Designing a minibinder against hemerythrin

A helical surface that mixes aromatic rings with polar and charged groups poses a problem in chemical matching. A binder has to shield the nonpolar parts from water while giving any polar group it covers a new partner. Here that surface belongs to hemerythrin from Anaerolineae, and the binder is a 79-residue miniprotein. All structures and binding effects below are computed, and it would take experiments to confirm them.

The target sequence, possibly one domain of the protein: MYNPKTLNWSEEMGTGDPEIDAQHSYLINFFNELGESIRKGYAPEDIEKVLKIMRFYAEWHFEKEENCMERHHCPAAKINQNAHAVFIQKLNTYQKEYEQSGGSVELAIKIHENLTEWIVNHILVVDTQLRPCIADEK

The starting binder: MSPEIFILLLQELFEHGKNSPGFDADVMVLMLRHMYRFYLRSKDDDDDNDDDEDVDEDDEEEIEEFLEYLIEKLEESDQ

The predicted pose of the binder on its target:
């Protein structure tokens, strides 16, 4: 039985940009809802929709975030761009797995665990580096 | 999350979706409705101070009207 951990947005994830913070808060909720859906047994047929939503949202969110770091001349801008490319590559890999197997509970769990771990660490380690950049510019 | 930030989020995602290759209106509708439920839940967690019957109802109605407008626009384009 899959027992996903519930994630909560917290102030230590804050970037200093309220729009970026809102975007992160929703993304965390999206992963929580995915985990709950898997726990309830609704996983395999929804994998394609999950991957489509994640790709659409992530590409939009990453563009907004990268532009924000560029506007504020953040030293983390390049590291952030490279990390975002890794996430997109993970989505491409999961899309190929879905196309080959047609979906499974195991694939859904793999997607949820891997991408949740990635995004939380990314927010805490990389995206929070926006905070000093925004504060310095007033 | 403030209602102004949430409305901006909805608008920007709607515009991004309409400009994106491979746009899927059904996926966008699902995402927008899911985002609204998230917004309502986040306000409920913050609303344990119930001293005034407040402005929040006006904000929620405004957001719901905007959401339905965006969904109608998406469904019109799904011909």
């Amino acid at each position: 039985m899959y027992n996903p951990k519930t994630l909560n947005w917290s102030e230590e994830m804050g970037t200093g940009d309220p729009e970026i913070d809102a975007q992160h808060s929703y993304l965390i909720n999206f992963f929580n809802e995915l985990g709950e859906s898997i726990r309830k047994g609704y996983a395999p047929e929804d994998i394609e929709k999950v991957l489509k939503i994640m790709r659409f949202y992530a590409e939009w969110h990453f563009e907004k975030e990268e532009n924000c770091m560029e506007r504020h001349h953040c030293p983390a801008a390049k590291i952030n761009q490279n990390a975002h490319a890794v996430f997109i590559q993970k989505l491409n890999t999961y899309q190929k797995e879905y196309e080959q197997s047609g979906g499974s509970v195991e694939l859904a769990i793999k997607i949820h665990e891997n991408l949740t771990e990635w995004i939380v660490n990314h927010i805490l380690v990389v995206d929070t580096q926006l905070r000093p950049c925004i504060a310095d510019e007033k | 999350m403030s209602p102004e930030i949430f409305i901006l989020l909805l608008q920007e995602l709607f515009e991004h979706g309409k400009n994106s290759p491979g746009f899927d209106a059904d996926v966008m509708v699902l995402m927008l409705r899911h985002m609204y439920r998230f917004y309502l839940r986040s306000k409920d967690d913050d609303d344990d101070n119930d001293d005034d019957e407040d402005v929040d109802e006006d904000d929620e109605e405004e957001i719901e009207e905007f959401l339905e407008y965006l969904i109608e626009k998406l469904e019109e384009s799904d011909q």

Each design is made from the best one so far, called the baseline, and is compared with it. All mutations are in the binder.

1. With M1F, predicted binding comes out weaker than for the baseline. The binder's M1 lies in the loop before helix 1 and rests against target A22. A rigid ring may fit there less easily than a flexible methionine, but the mutant has no reliable pose in which to check this.

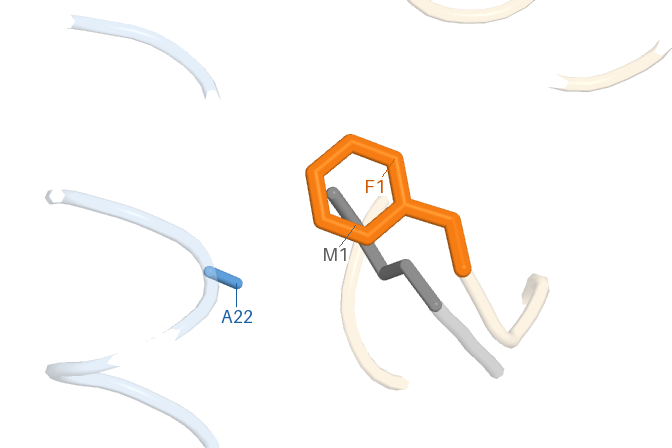
M1F beside target A22, with the old side chain gray, the new one orange and the target blue. Each close-up shows one of several predicted models, with close polar atoms joined by dashes; the description keeps to bonds found in a majority of the models.

2. As a variant of the baseline, E12F with H16R is predicted to be a weaker binder. On helix 1, E12 lies against target W60 and forms a salt bridge with K64, while the binder's H16 touches target F56 and W60. The new contacts are uncertain. Phenylalanine cannot keep the salt bridge and arginine brings a longer, charged side chain, so either could be responsible.

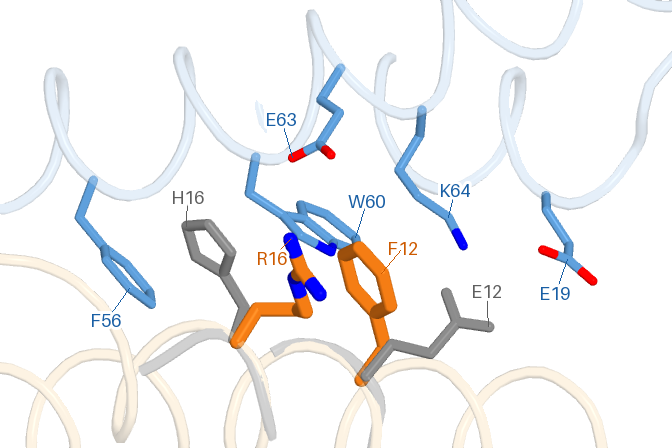
E12F and H16R laid onto the earlier pose, with target E19, F56, W60, E63 and K64.

3. Computed affinity following F38N and R41F turns out lower. On helix 2, F38 covers target S25, Y26 and N29, and the binder's R41 pairs with target E33. No dependable pose emerges. Giving up the ring at one position or the positive charge at the other could account for the loss.

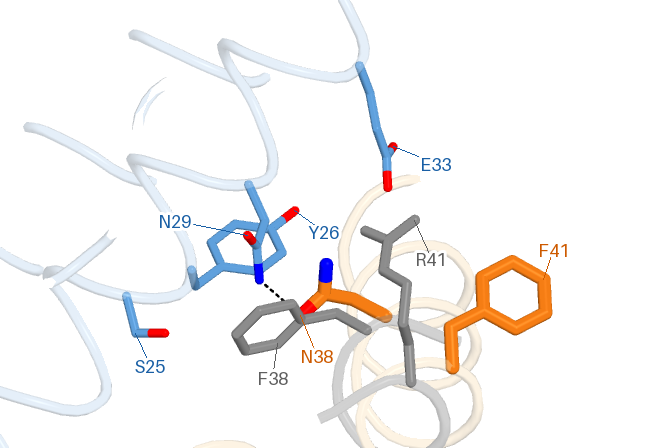
F38N and R41F with target S25, Y26, N29 and E33.

4. Carrying L8H and M31E, the modelled complex appears less stable than the baseline. L8 on helix 1 touches target E19, and M31 on helix 2 sits among target I53, F56 and Y57. Burying a carboxylate among such nonpolar neighbours is usually costly, although the mutant's placement is unclear and L8H may contribute.

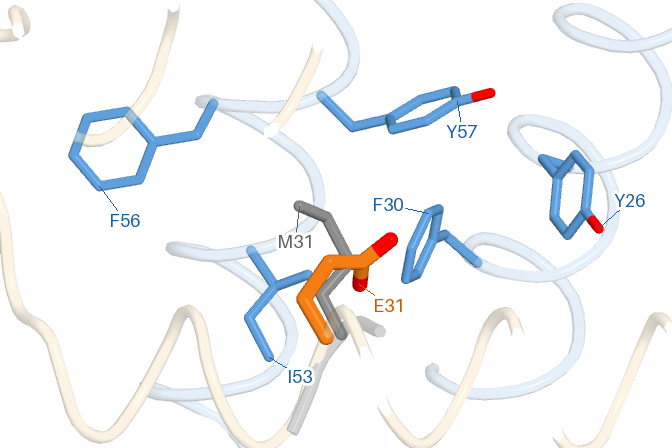
M31E among target Y26, F30, I53, F56 and Y57.

5. Put simply, I5M and F38H are predicted to make the binder stick far more tightly. On helix 1, I5 touches only target P18, whereas M5 also reaches E19. The binder's H38 keeps a ring against target Y26 and N29 and adds a hydrogen bond to S25, which suggests that a polar ring suits this partly polar patch. Elsewhere, binder M1, F6 and L9 gain contact with target Y26, while binder H34 loses its hydrogen bond to it. Target E19 no longer touches binder L8 or sits close to the like-charged E12. The credit cannot be divided between the mutations, and both enter the baseline.

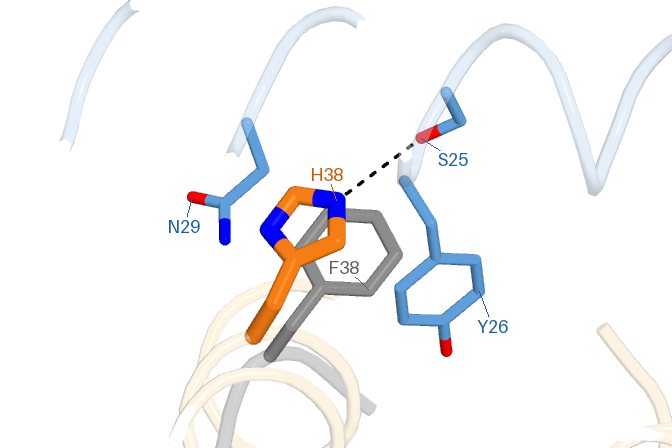
F38H with target S25, Y26 and N29.

6. Checked in silico, L9F with E12R looks like a large downgrade. The binder's L9, on helix 1, fits against target Y26 and W60, where phenylalanine may be too bulky. E12R also reverses the charge that pairs with target K64. Both explanations are inferences, since the mutant cannot be placed with confidence.

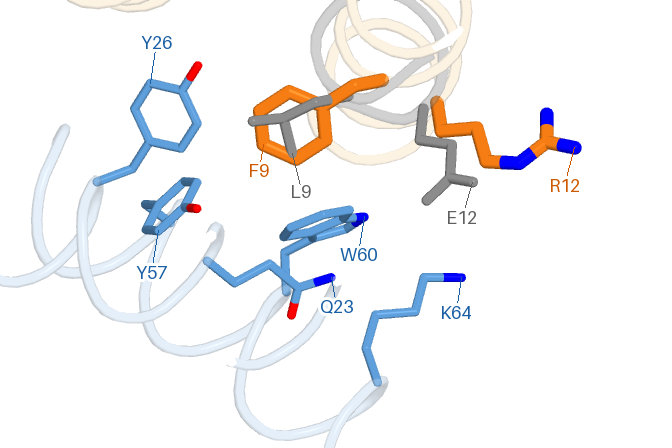
L9F and E12R with target Q23, Y26, Y57, W60 and K64.

7. With V27T and L30G, predicted binding comes out much weaker. On helix 2, V27 contacts target K52 and I53, and its neighbour L30 contacts target K49 and I53. The mutant docks differently, with T27 against target W60 and G30 only grazing it. Lost nonpolar surface, or glycine's tendency to loosen a helix, may undermine the original arrangement.

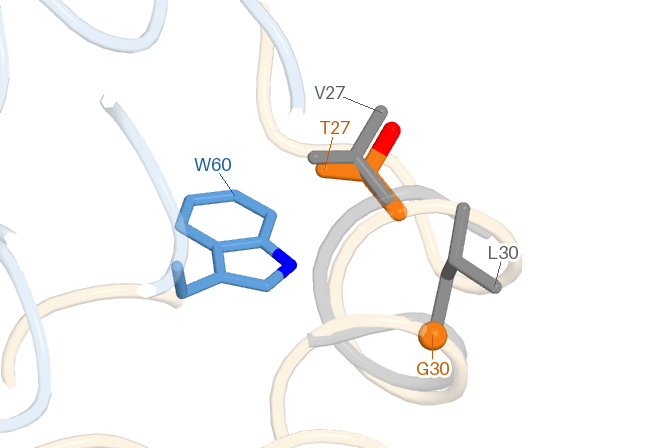
V27T and L30G near target W60, with the old binder laid onto the new pose.

8. As a variant of the baseline, L13I with V27H is expected to be a far weaker binder. L13 on helix 1 lies against target Y57 and W60, and the binder's V27 against target K52 and I53. The new geometry is unresolved. Isoleucine branches closer to the backbone than leucine, and histidine is larger and more polar than valine, so either could spoil a close fit.

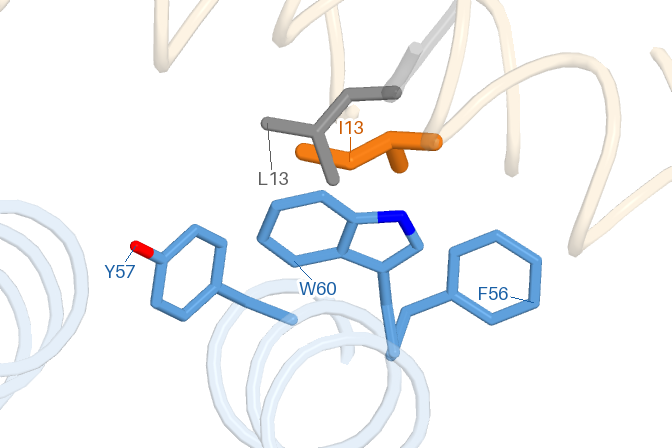
L13I with target F56, Y57 and W60.

9. Computed affinity following M1S turns out higher. The binder's M1 touches target A22 and Y26, whereas S1 makes no lasting contact, and binder L9 also loses touch with target W60. These contacts do not explain the gain. Taken with M1F, the result suggests that this terminus prefers a small polar residue to a large nonpolar one. M1S joins the baseline.

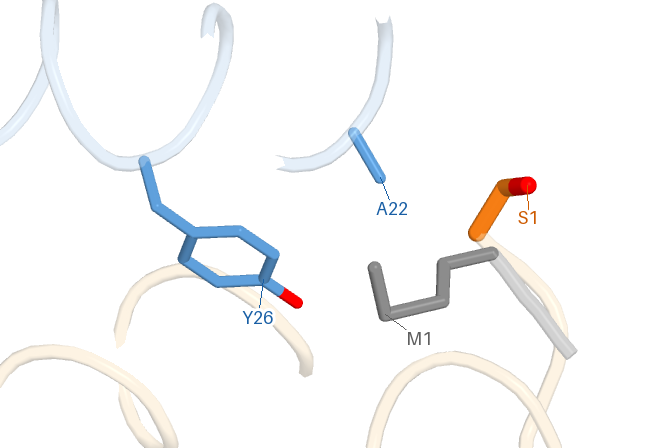
M1S with target A22 and Y26.

10. Carrying M28P and L30A, the modelled complex appears much less stable. On helix 2, M28 meets target F56, while the binder's L30 meets target K49 and I53. No trustworthy pose is found. Proline lacks the backbone NH that a helix uses for hydrogen bonding, and alanine has little of leucine's reach, so both are plausible causes.

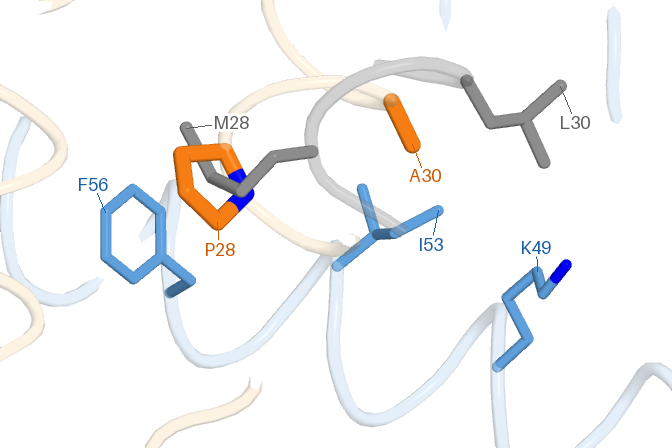
M28P and L30A with target K49, I53 and F56.

11. Put simply, M28I is predicted to make the binder stick far less tightly. Like methionine, I28 touches target F56, so the contact changes lie elsewhere. Binder M31 and M35 both lose target F30, and M35 also loses Y57. New contacts from binder L9 to target W60 and from binder H34 to target F30, including a hydrogen bond to its backbone, apparently fail to compensate. An unbranched, flexible side chain at position 28 may help helix 2 sit properly.

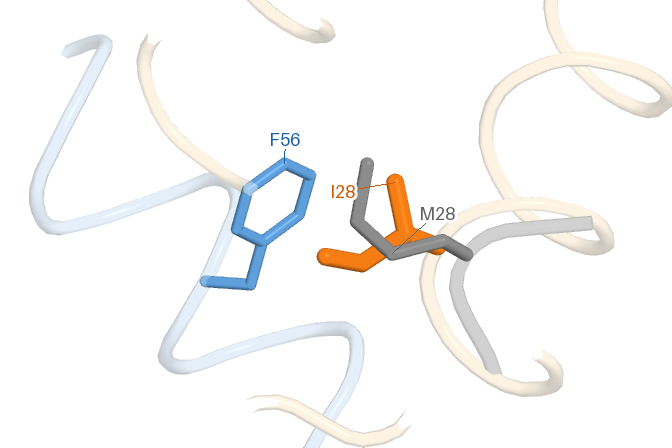
M28I beside target F56.

12. Checked in silico, E12K with M28R looks like a major downgrade. In this baseline, binder E12 pairs with target K64 but is again near the like-charged E19. K12 pairs with E19 instead and still touches target W60. The binder's R28 gives up the contact with target F56 and finds no stable partner. Binder L8, L9 and H34 gain contacts with target E19, A22 and F30 respectively, while binder R41 loses a hydrogen bond to target N29. Design 11 makes the loss of M28 a suspect, but it does not clear E12K.

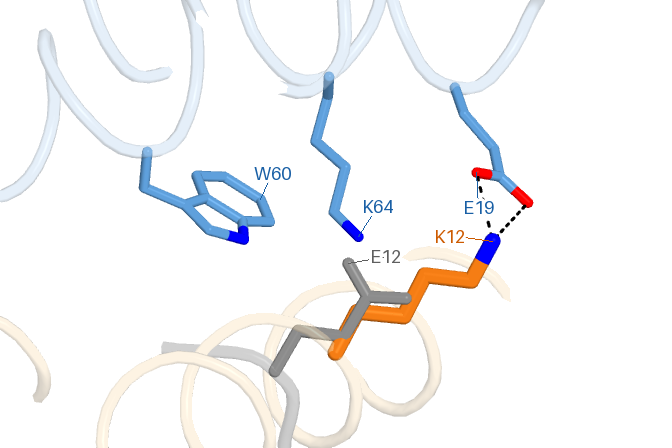
E12K with target E19, W60 and K64.

13. With L13M and M31Q, predicted binding comes out far weaker. The binder's L13 rests on target Y57 and W60, and its M31 nestles among target F30, I53, F56 and Y57. The mutant's contacts cannot be read reliably. As in design 4, a polar group is probably unwelcome at position 31, though neither design changes that position alone.

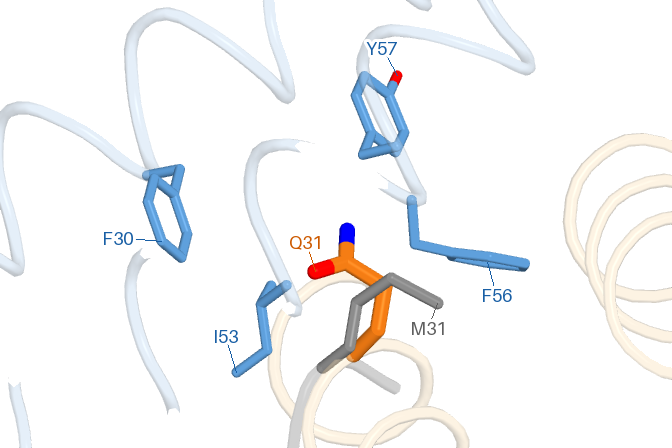
M31Q among target F30, I53, F56 and Y57.

14. As a variant of the baseline, H34L with S42E is predicted to be a stronger binder. Both lie on helix 2. H34 touches target E33, and L34 keeps that contact while reaching F30, a natural partner for leucine. The binder's S42 has no consistent partner, but the longer E42 hydrogen-bonds to target S25. Binder S1 also gains a hydrogen bond to target Y26, and binder L9 meets target A22. Either mutation may drive the gain, and both are carried forward.

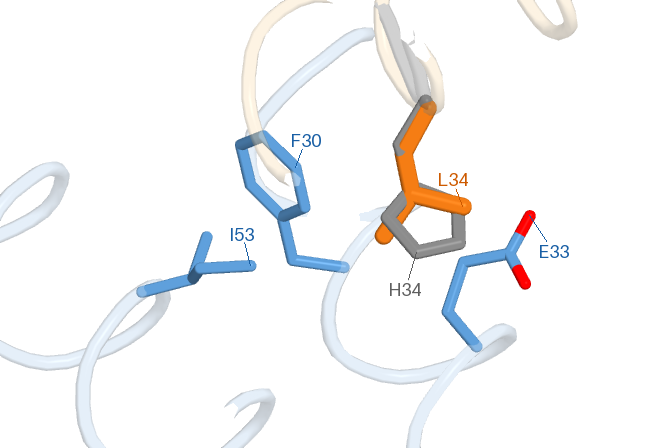
H34L with target F30, E33 and I53.

15. Computed affinity following R37M and H38W turns out much lower. R37 on helix 2 forms a salt bridge with target E33, whereas M37 makes no persistent contact. The binder's W38 spreads over target Y26, N29, F30 and E33 but lacks histidine's hydrogen bonds to S25 and N29. Binder M5 and L9 also leave target A22, L9 meets W60, and binder S1 loses its bond to target Y26. Broader packing seems a poor exchange for these polar interactions.

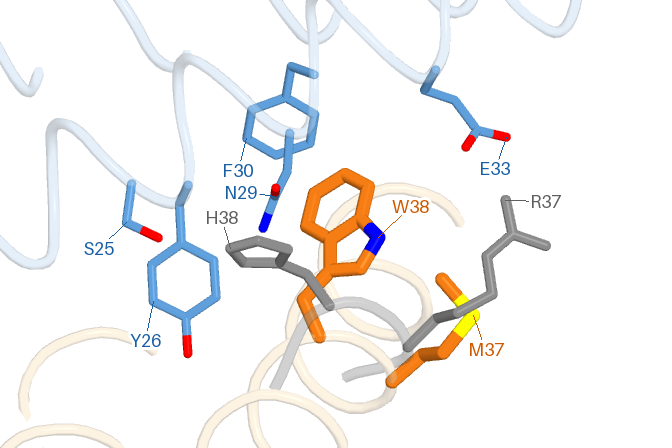
R37M and H38W with target S25, Y26, N29, F30 and E33.

16. Carrying Y39H, the modelled complex appears about as stable as the baseline. Y39 on helix 2 lies against target Y26, which H39 only brushes, and the hydrogen bond from binder S1 to Y26 disappears. Neither interaction therefore seems essential. The baseline keeps Y39.

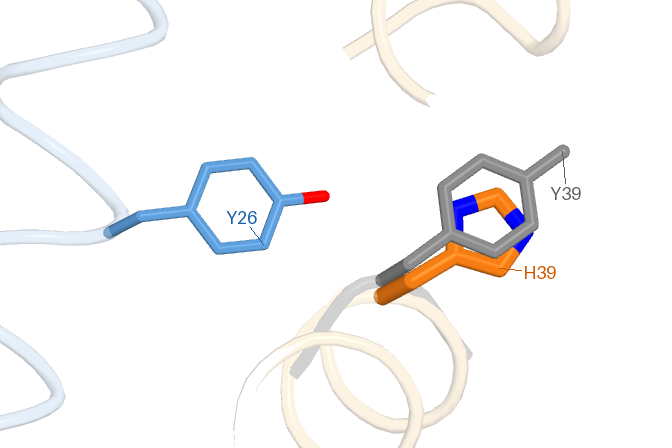
Y39H beside target Y26.

17. Put simply, M35S and H38W are expected to make the binder stick much less tightly. M35 on helix 2 contacts target Y26, F30 and Y57, while S35 offers only a hydrogen bond to Y26. The binder's W38 touches target Y26 and N29, again without histidine's hydrogen bonds. Binder S1 and Y39 lose target Y26, and binder M31 loses target F30, although binder D24 gains a salt bridge with target K52. H38W thus features in two large predicted losses, but it is never tested alone.

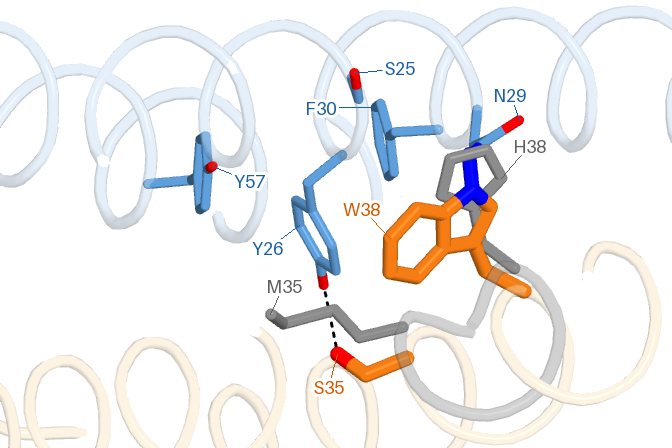
M35S and H38W with target S25, Y26, N29, F30 and Y57.

The best design overall is design 14, which carries M1S, I5M, H34L, F38H and S42E. Its predicted binding is far stronger than that of the starting binder, and its interface is modelled with confidence.

Its sequence: SSPEMFILLLQELFEHGKNSPGFDADVMVLMLRLMYRHYLREKDDDDDNDDDEDVDEDDEEEIEEFLEYLIEKLEESDQ

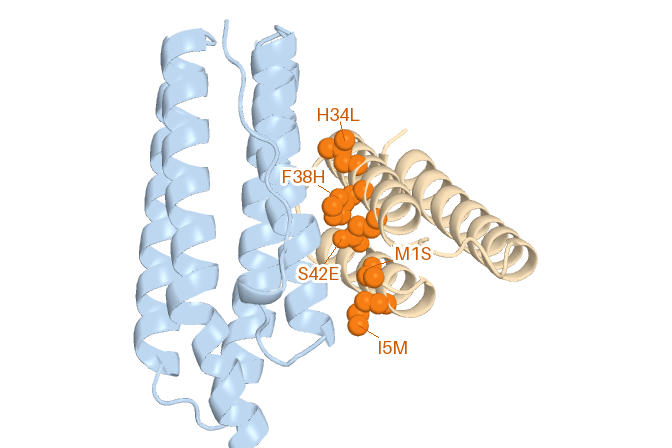
The final complex, with the target pale blue, the binder pale orange and the side chains that differ from the start as orange spheres.

Against this target, the predictions favor a nonpolar centre presented by two helices. Binder L9, L13, M28, M31, L34 and M35 cover the target's Y26, F30, I53, F56, Y57 and W60, and binder V27 and L30 extend that surface toward target K49 and K52. Shape appears to matter along with hydrophobicity, most clearly at position 28, where even isoleucine is a poor substitute for methionine.

Around that centre, the predictions favor matched polar partners: binder H38 for target S25 and N29, binder E42 for target S25, arginines at 37 and 41 for target E33, and binder E12 for target K64. They also favor methionine at position 5 and a small polar residue at position 1, while position 39 accepts tyrosine or histidine. They argue against polar or shortened side chains in the centre, proline or glycine in helix 2, extra bulk at positions 1, 9 and 38, and charge reversal at 12. Most of these preferences rest on paired mutations, so those at positions 1, 28 and 39 have the most direct support.